The target was a bacterial GIY-YIG domain-containing protein: MKKGRKREWAVYILRCGDGSLYTGIAKDVAARVERHRRGKGAAYTRTHLPVRLVYQEPRRTRSSALIREAQIKRMSRSSKKKMICGRYAGIDKIQN

The starting binder was a nanobody of 122 residues: EVQLVESGGGVVQPGRSLRLSCAASGFTLSDYNMHWVRQAPGKGLEWIGNIAWDGDTLYNPSLKSLVTISRDDSTNTLYLQMNSLRAEDTAIYYCARTGPVYTYGGRTQVSWGKGTLVTVSS

Modelled complex:
């Protein structure tokens, strides 16, 4: 039930102030997002504040996270938005 | 407290248009992804479409030419415009909220409205 002491890698996506999407990886997504919010993250996000976490995806290893990050970065904005908040399997099962 | 209240349902003649509303309270619509879903008598849920936080819309391909989803951020109200209504459009119509954070495999928080009945009958 609890996994508080073990952290896995994650790929995450931020929505930036101009509506653009920023992709990164981290073991502690919350801490990394806070660094971005304070302007201590990447140069891109520092000039496109405010930022908000909109997606995260756990990965078992750093290598797997890097591969997934690269895949997501090659996606069009439209494809990323569909992955984040478009028609989704969970929505198709909005019950009763 | 999050609340979603649909309105605008009722009896309407075939061929007419109808606009449904979903009044949201307890959250800002533009922070979330909002959906319209319907359930016809004796049938399962059918997804109509959504409007994302940035205003982009996505529709069920089978309904795309008949429906339009919009949002008024000043009144925090979601709309569904339906045109050229047919008897098969008779259903309970729901609005739903997902987000703000998604994870792989479709996991996200979902909040539902109570629904509004639309009956298309001559």
């Amino acid at each position: 039930m609890k996994k508080g002491r073990k952290r896995e890698w994650a790929v995450y996506i931020l929505r930036c102030g101009d509506g653009s999407l920023y992709t990164g990886i981290a073991k502690d997504v919350a801490a990394r997002v806070e660094r971005h919010r304070r302007g201590k993250g990447a140069a891109y996000t520092r000039t496109h504040l405010p930022v908000r976490l909109v997606y995260q995806e756990p990965r078992r290893t750093r290598s797997s996270a890097l591969i997934r990050e690269a895949q997501i970065k090659r996606m069009s904005r439209s494809s990323k938005k569909k992955m984040i908040c478009g028609r989704y399997a969970g929505i198709d099962k909005i019950q009763n | 407290e999050v609340q979603l209240v649909e309105s605008g349902g009722g009896v309407v003649q075939p061929g007419r248009s109808l606009r449904l509303s979903c009044a949201a309270s307890g959250f800002t619509l533009s922070d979330y992804n909002m959906h319209w879903v319907r359930q016809a008598p004796g049938k399962g849920l059918e997804w109509i479409g959504n409007i994302a936080w940035d205003g982009d819309t996505l529709y069920n391909p089978s309904l795309k030419s008949l429906v339009t989803i919009s949002r008024d951020d000043s009144t925090n109200t979601l709309y569904l415009q339906m045109n050229s209504l047919r008897a098969e459009d008779t259903a309970i119509y729901y609005c739903a909220r997902t987000g703000p954070v998604y994870t792989y495999g479709g996991r996200t928080q979902v909040s539902w409205g109570k629904g509004t009945l639309v009956t298309v009958s001559s």

The site combined the target's strand residues Arg15 and Arg52 to Pro58, a helical stretch from Arg77 to Cys85, and the loop running on to Gln95. The nanobody's third binding loop, CDR3, lay along a strand and formed backbone hydrogen bonds with it. In CDR2, Trp53 rested against both strands and helix, while Asp54 and Asp56 paired with positive charges on the helix. Framework residues Leu45, Trp47 and Trp112 met the target's loop.

All structures and binding effects described here were computed, and none was measured. Residues are numbered sequentially along each chain, without an antibody numbering scheme. Each mutant was built on, and compared with, the best design up to that point, called the baseline.

The first mutation, D31Q, removed the charge from a CDR1 aspartate that had formed a salt bridge with target Arg52. The modelled interface was plausibly as stable as before. Gln31 hydrogen-bonded to target Arg15 and made a backbone hydrogen bond with Arg52, which may have offset the lost bridge. The baseline stayed unchanged.

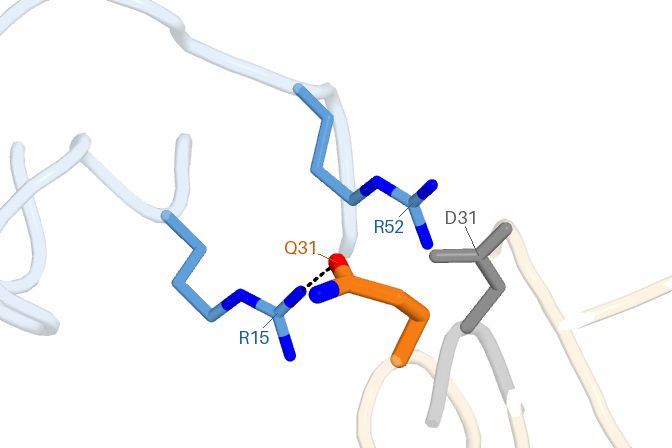
D31Q is shown near target Arg15 and Arg52, with the old side chain gray, the new one orange and target residues blue. Dashes in these pictures mark polar contacts in a single prediction; the text counts only contacts that most of the models share.

D31K reversed the charge of the same aspartate facing target Arg52. This mutant roughly matched the baseline in predicted binding and was not kept. Lys31 only grazed the arginine, suggesting that the original salt bridge had contributed little.

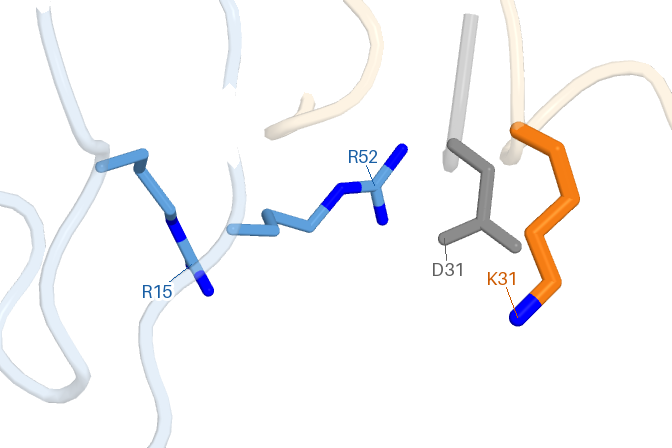
D31K is shown near target Arg15 and Arg52.

L58E, T98Y and P100R came together. Leu58 in CDR2 had rested on target Gly86 and Arg87, while in CDR3 Thr98 had brushed target Ile91, and Pro100 target Leu53 and Val54. In the prediction, the combination appeared to compromise binding. No reliable bound structure emerged, so contacts could not show whether the new charges or the added bulk mattered.

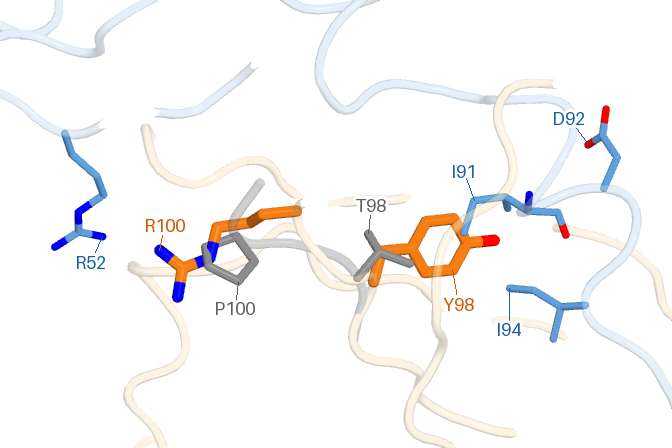
P100R and T98Y are laid onto the earlier design's pose near target Arg52, Ile91, Asp92 and Ile94.

The next mutant carried N50G, D54E and G105N. In CDR2, Asn50 had hydrogen-bonded to the backbone of target Cys85, and Asp54 had paired with target Arg77 and Lys81; Gly105 in CDR3 had no consistent partner. Predicted binding deteriorated, and the binder's placement became uncertain. Losing the asparagine's hydrogen bond was one possible cause among the three changes.

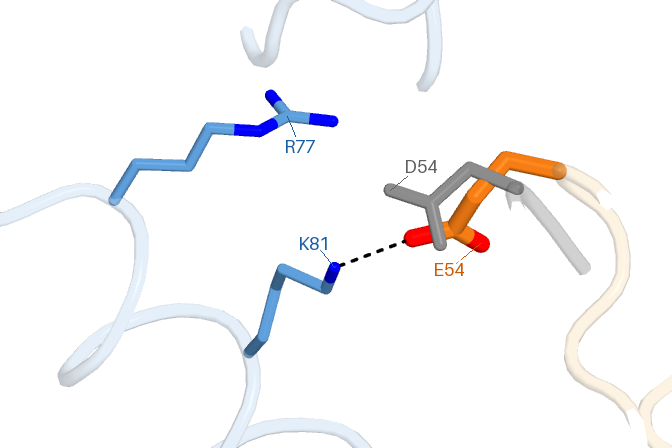
D54E is shown with target Arg77 and Lys81.

P100G changed only the CDR3 proline that had lightly touched target Leu53 and Val54. Computed affinity went down, with no dependable pose to inspect. Proline restricts a backbone whereas glycine frees it, so Pro100 probably served by holding the loop in shape.

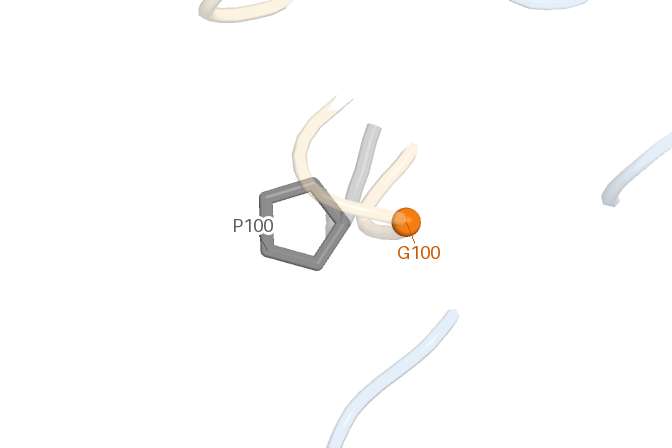
P100G is shown with no target residue close enough to be drawn.

R107Y put an aromatic ring in place of a CDR3 arginine that had grazed target Tyr88. For predicted binding, it was neither a gain nor a loss, and the baseline stood. Tyr107 found no lasting contact, consistent with a position at the margin of the interface.

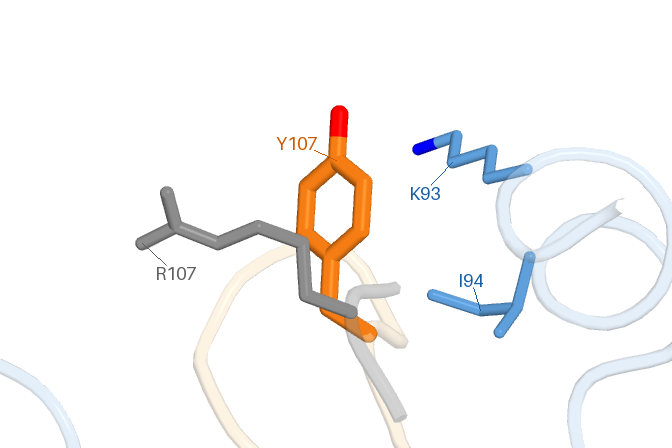
R107Y is shown with target Lys93 and Ile94.

H35Y and L58I altered a CDR1 histidine lying against target Ile91 and the CDR2 leucine on target Gly86 and Arg87. The modelled complex seemed about as stable as before, and neither mutation was kept. Tyr35 still met target Ile91 and added a hydrogen bond to the Gly86 backbone, while Ile58 retained only target Arg87. Binder Tyr102 lost touch with target Ile84 and Cys85, so gains and losses may have cancelled.

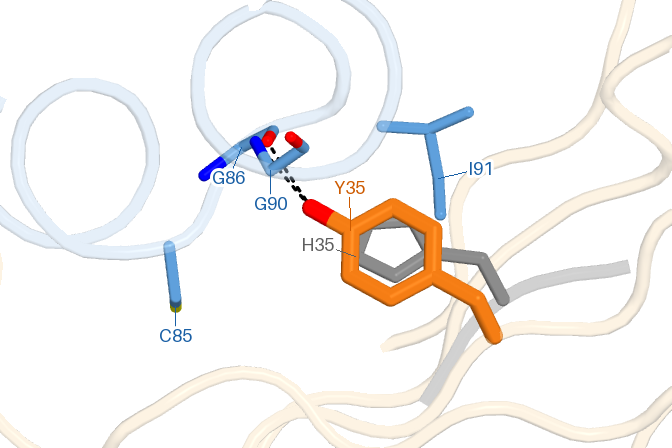
H35Y is shown with target Cys85, Gly86, Gly90 and Ile91.

D56G, Y102F and T108R followed. Binder Asp56 had formed a salt bridge with target Lys81. In CDR3, Tyr102 had paired its backbone with target Val54 and Gln56 and leaned on Ile84 and Cys85, while Thr108 had no regular contact. The mutant was predicted to outperform the baseline and replaced it.

In a shifted pose, Phe102 lay against target Tyr55 and Glu57 and kept the backbone bond to Gln56. Arg108 hydrogen-bonded to the backbone of target Ile84 and engaged Tyr88 through packing and a backbone hydrogen bond, whereas Gly56 had no steady partner. Arginine's long reach plausibly supplied a new anchor, although no single mutation could be credited.

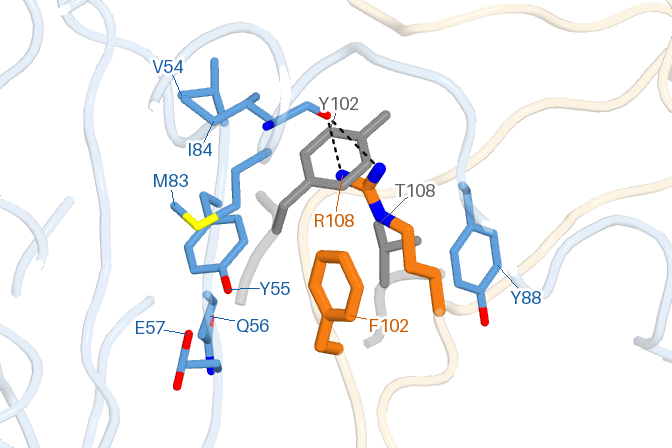
Y102F and T108R are shown near target Val54 to Glu57, Ile84 and Tyr88, with the old binder laid onto the new pose.

A52F enlarged a CDR2 alanine that had touched target Cys85. The mutation appeared to boost computed binding and was carried forward. Phe52 reached both Lys81 and Cys85 of the target, and as the pose shifted, binder Asp54 regained a salt bridge with target Arg77. The ring probably covered nonpolar helix surface, including the lysine's hydrocarbon stem, that a methyl group could not reach.

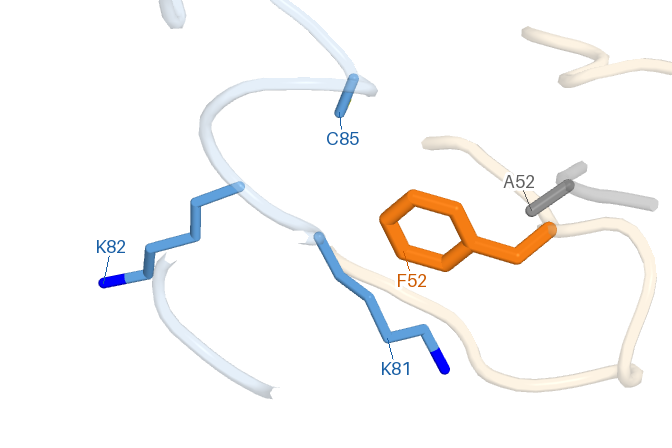
A52F is shown with target Lys81, Lys82 and Cys85.

D54Y, F102Y and T103N were then combined. Binder Asp54 had bridged target Arg77 and Lys81, Phe102 had engaged target Tyr55 and the Gln56 backbone, and Thr103 had skimmed target Pro58. Predicted binding deteriorated sharply, and no trustworthy pose was found. Two of the mutations lay in the strand-pairing part of CDR3 and might have disturbed its fit.

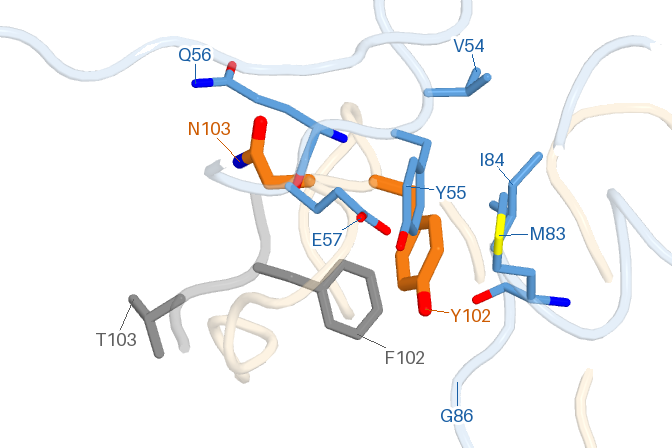
F102Y and T103N are laid onto the earlier design's pose near target Val54 to Glu57, Met83, Ile84 and Gly86.

Another mutant paired D54Y with G56D, replacing the aspartate that bridged target Arg77 and Lys81 and restoring one where binder Gly56 had lacked a partner. Predicted affinity went up, and this became the baseline. The pose moved again: Tyr54 lay against target Arg15, Asp56 only brushed target Arg15, Arg77 and Lys81, and binder Phe52 gained target Ile84. An aromatic ring can sit favorably against arginine's flat charged group, which may have helped repay the lost salt bridges, though the two mutations were not separated.

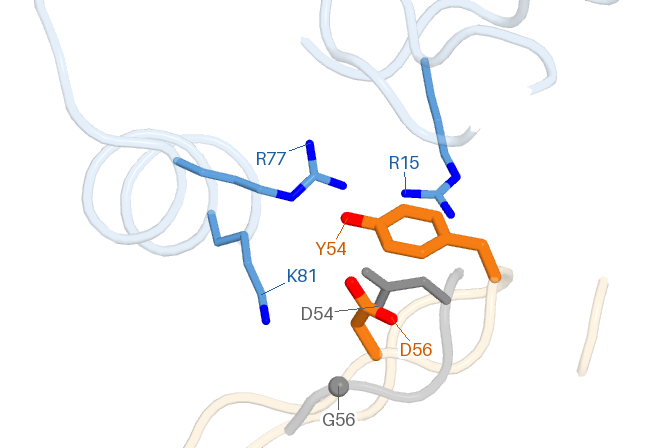
D54Y and G56D are shown with target Arg15, Arg77 and Lys81.

W53F, V101W and F102Y all faced the strands. Binder Trp53 had covered target Arg15, Arg52 and Val54, and Val101 had met target Leu53 to Tyr55. Phe102, besides its backbone pairing, had nestled among target Tyr55, Ile84, Gly86 and Ala89. In predicted binding this was a large step backward, with no reliable pose. A closely fitted surface may have been unable to accommodate a smaller ring, a much bulkier neighbor and an added hydroxyl together.

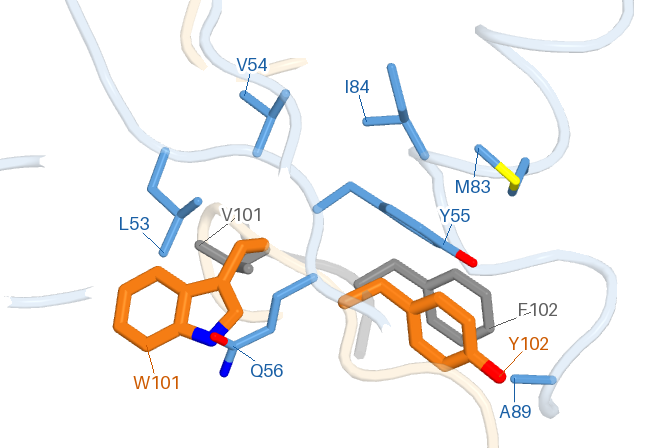
F102Y and V101W are shown with target Leu53 to Gln56, Met83, Ile84 and Ala89.

Y54A, P100S and V110A trimmed three binder side chains. Tyr54 had rested on target Arg15, Pro100 had grazed target Leu53 and Val54, and Val110 in CDR3 had contacted target Ile91. The modelled interface was plausibly far less stable. Ala54 scarcely reached target Arg15, Ser100 kept the proline's faint contacts, and Ala110 merely brushed target Ile94. Reduced packing and a looser loop likely outweighed the salt bridges gained by binder Asp31 and Asp56.

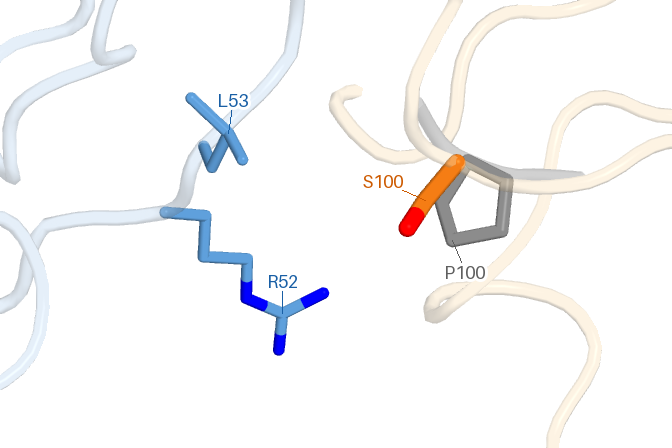
P100S is shown with target Arg52 and Leu53.

D31G, Y104R and R108N came next. Binder Asp31 by then had no stable contact. In CDR3, Tyr104 had lain on target Tyr55 and Glu57 with a backbone bond to Gln56, and Arg108 had hydrogen-bonded to the backbones of target Cys85 and Ala89. The mutant was predicted to underperform the baseline. Gly31 remained unengaged, Arg104 kept the tyrosine's contacts but sat near target Arg68, and Asn108 only skimmed target Tyr88. Charge repulsion and lost hydrogen bonds were both plausible causes.

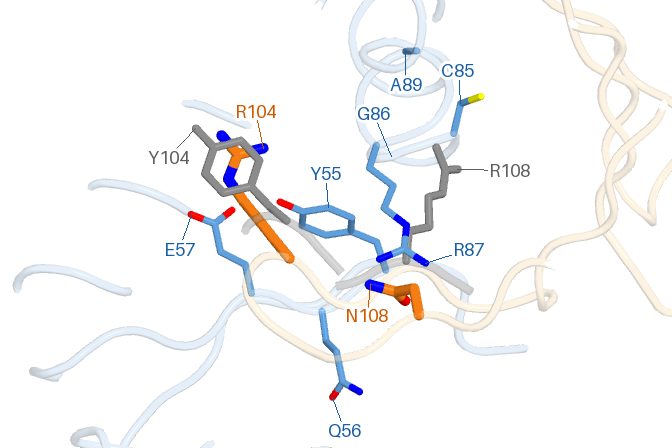
Y104R and R108N are shown with target Tyr55 to Glu57, Cys85 to Arg87, and Ala89.

T103S removed one methyl group from a CDR3 threonine that had both touched and hydrogen-bonded to target Gln56. It appeared to weaken computed binding. Ser103 kept both interactions, so its own contacts did not explain the result. Threonine's branched side chain favors an extended backbone and may have steadied the strand pairing.

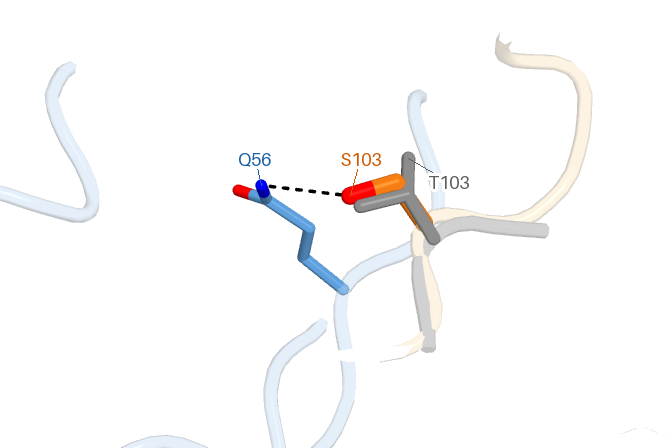
T103S is shown with target Gln56.

D56G and R108Y replaced the binder aspartate lightly touching target Arg15, Arg77 and Lys81 and the arginine bonded to the backbones of target Cys85 and Ala89. Predicted binding fell steeply, leaving the pose unresolved. Gly56 had been tolerated in earlier baselines, so suspicion fell on position 108, where tyrosine could not reproduce arginine's several hydrogen-bond donors.

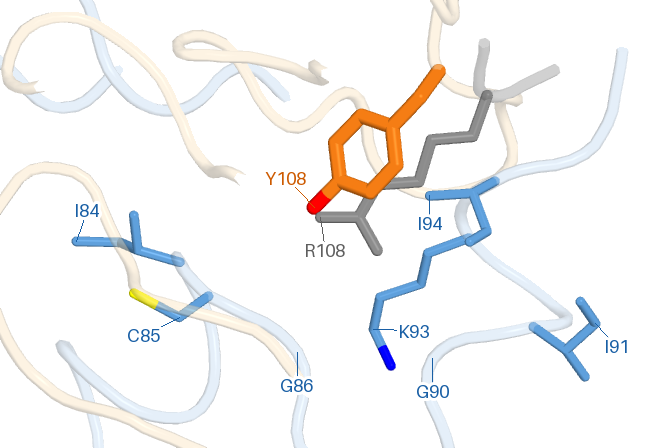
R108Y is shown with target Ile84 to Gly86, Gly90, Ile91, Lys93 and Ile94.

Y54D and Q109F changed the binder tyrosine on target Arg15 and a CDR3 glutamine with no persistent contact. Computed affinity dropped greatly. Asp54 recovered its salt bridges with target Arg77 and Lys81, and Phe109 met target Ile94. However, the pose shifted, separating binder Leu45, Phe52 and Trp53 from target Ile94, Ile84 and Arg52, respectively. The added charge pairs seemed a poor exchange for that packing.

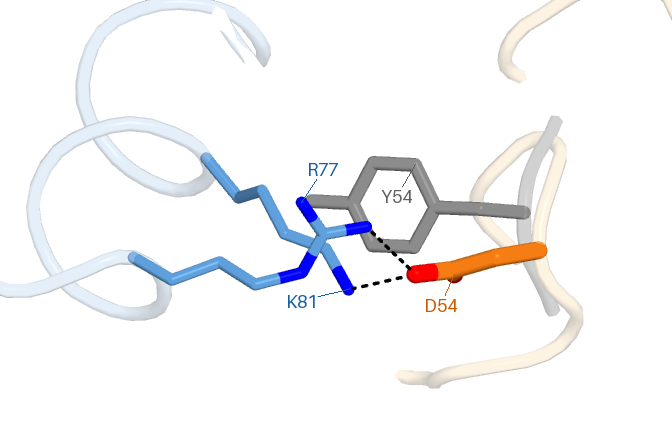
Y54D is shown with target Arg77 and Lys81, with the old binder laid onto the new pose.

D31I, F52M and Y104N spanned all three binding loops. Asp31 had been unengaged, Phe52 had covered target Lys81, Ile84 and Cys85, and Tyr104 had lain along target Tyr55 to Glu57. For predicted binding, this was a major setback, and no dependable structure resulted. Trading two aromatic rings for a flexible chain and a small amide may have weakened the hold on both helix and strand.

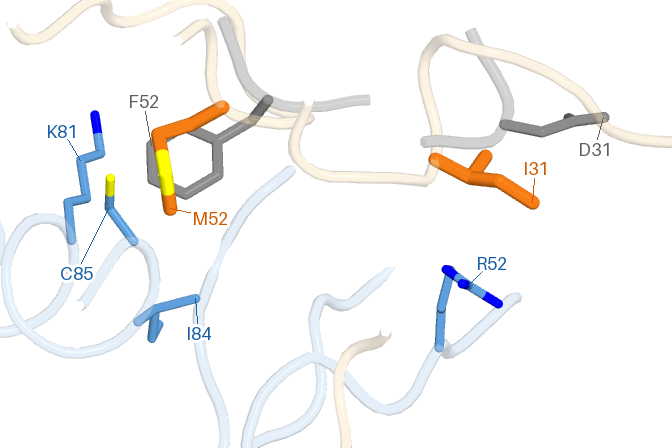
F52M and D31I are shown with target Arg52, Lys81, Ile84 and Cys85.

The best design overall was the baseline established by D54Y and G56D, which was predicted to bind far better than the start. With position 56 back at aspartate, its net mutations were A52F, D54Y, Y102F and T108R.

Its sequence was: EVQLVESGGGVVQPGRSLRLSCAASGFTLSDYNMHWVRQAPGKGLEWIGNIFWYGDTLYNPSLKSLVTISRDDSTNTLYLQMNSLRAEDTAIYYCARTGPVFTYGGRRQVSWGKGTLVTVSS

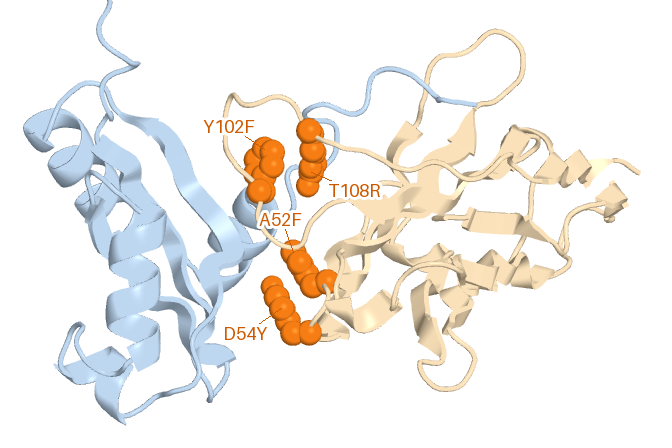
The whole final complex is shown with the target pale blue, the binder pale orange and the side chains that differ from the start as orange spheres.

The predictions favored a binder that paired its CDR3 backbone with target Val54 and Gln56 and surrounded those bonds with close packing from Val101, Phe102, Thr103 and Tyr104. In CDR2 they favored aromatic residues: Phe52 on the target helix, Trp53 across the strands and Tyr54 against target Arg15. Position 108 appeared to suit a long hydrogen-bond donor, arginine, able to reach the backbones of target Cys85 and Ala89. Binder Leu45, Trp47, Val110 and Trp112 supplied nonpolar cover for the target's loop. Single mutations supported Phe52, Pro100 and Thr103 most directly, while the other preferences rested on combined mutations or modelled contacts.

The predictions argued against loosening CDR3 at positions 100 and 103, and against combinations that shrank the interface aromatics, replaced Arg108 or put a positive charge at 104 near target Arg68. Although the site was rich in arginine and lysine, extra salt bridges did not rescue mutants that lost packing. The computed preference was for well-fitted aromatic side chains and hydrogen bonds to the target's backbone.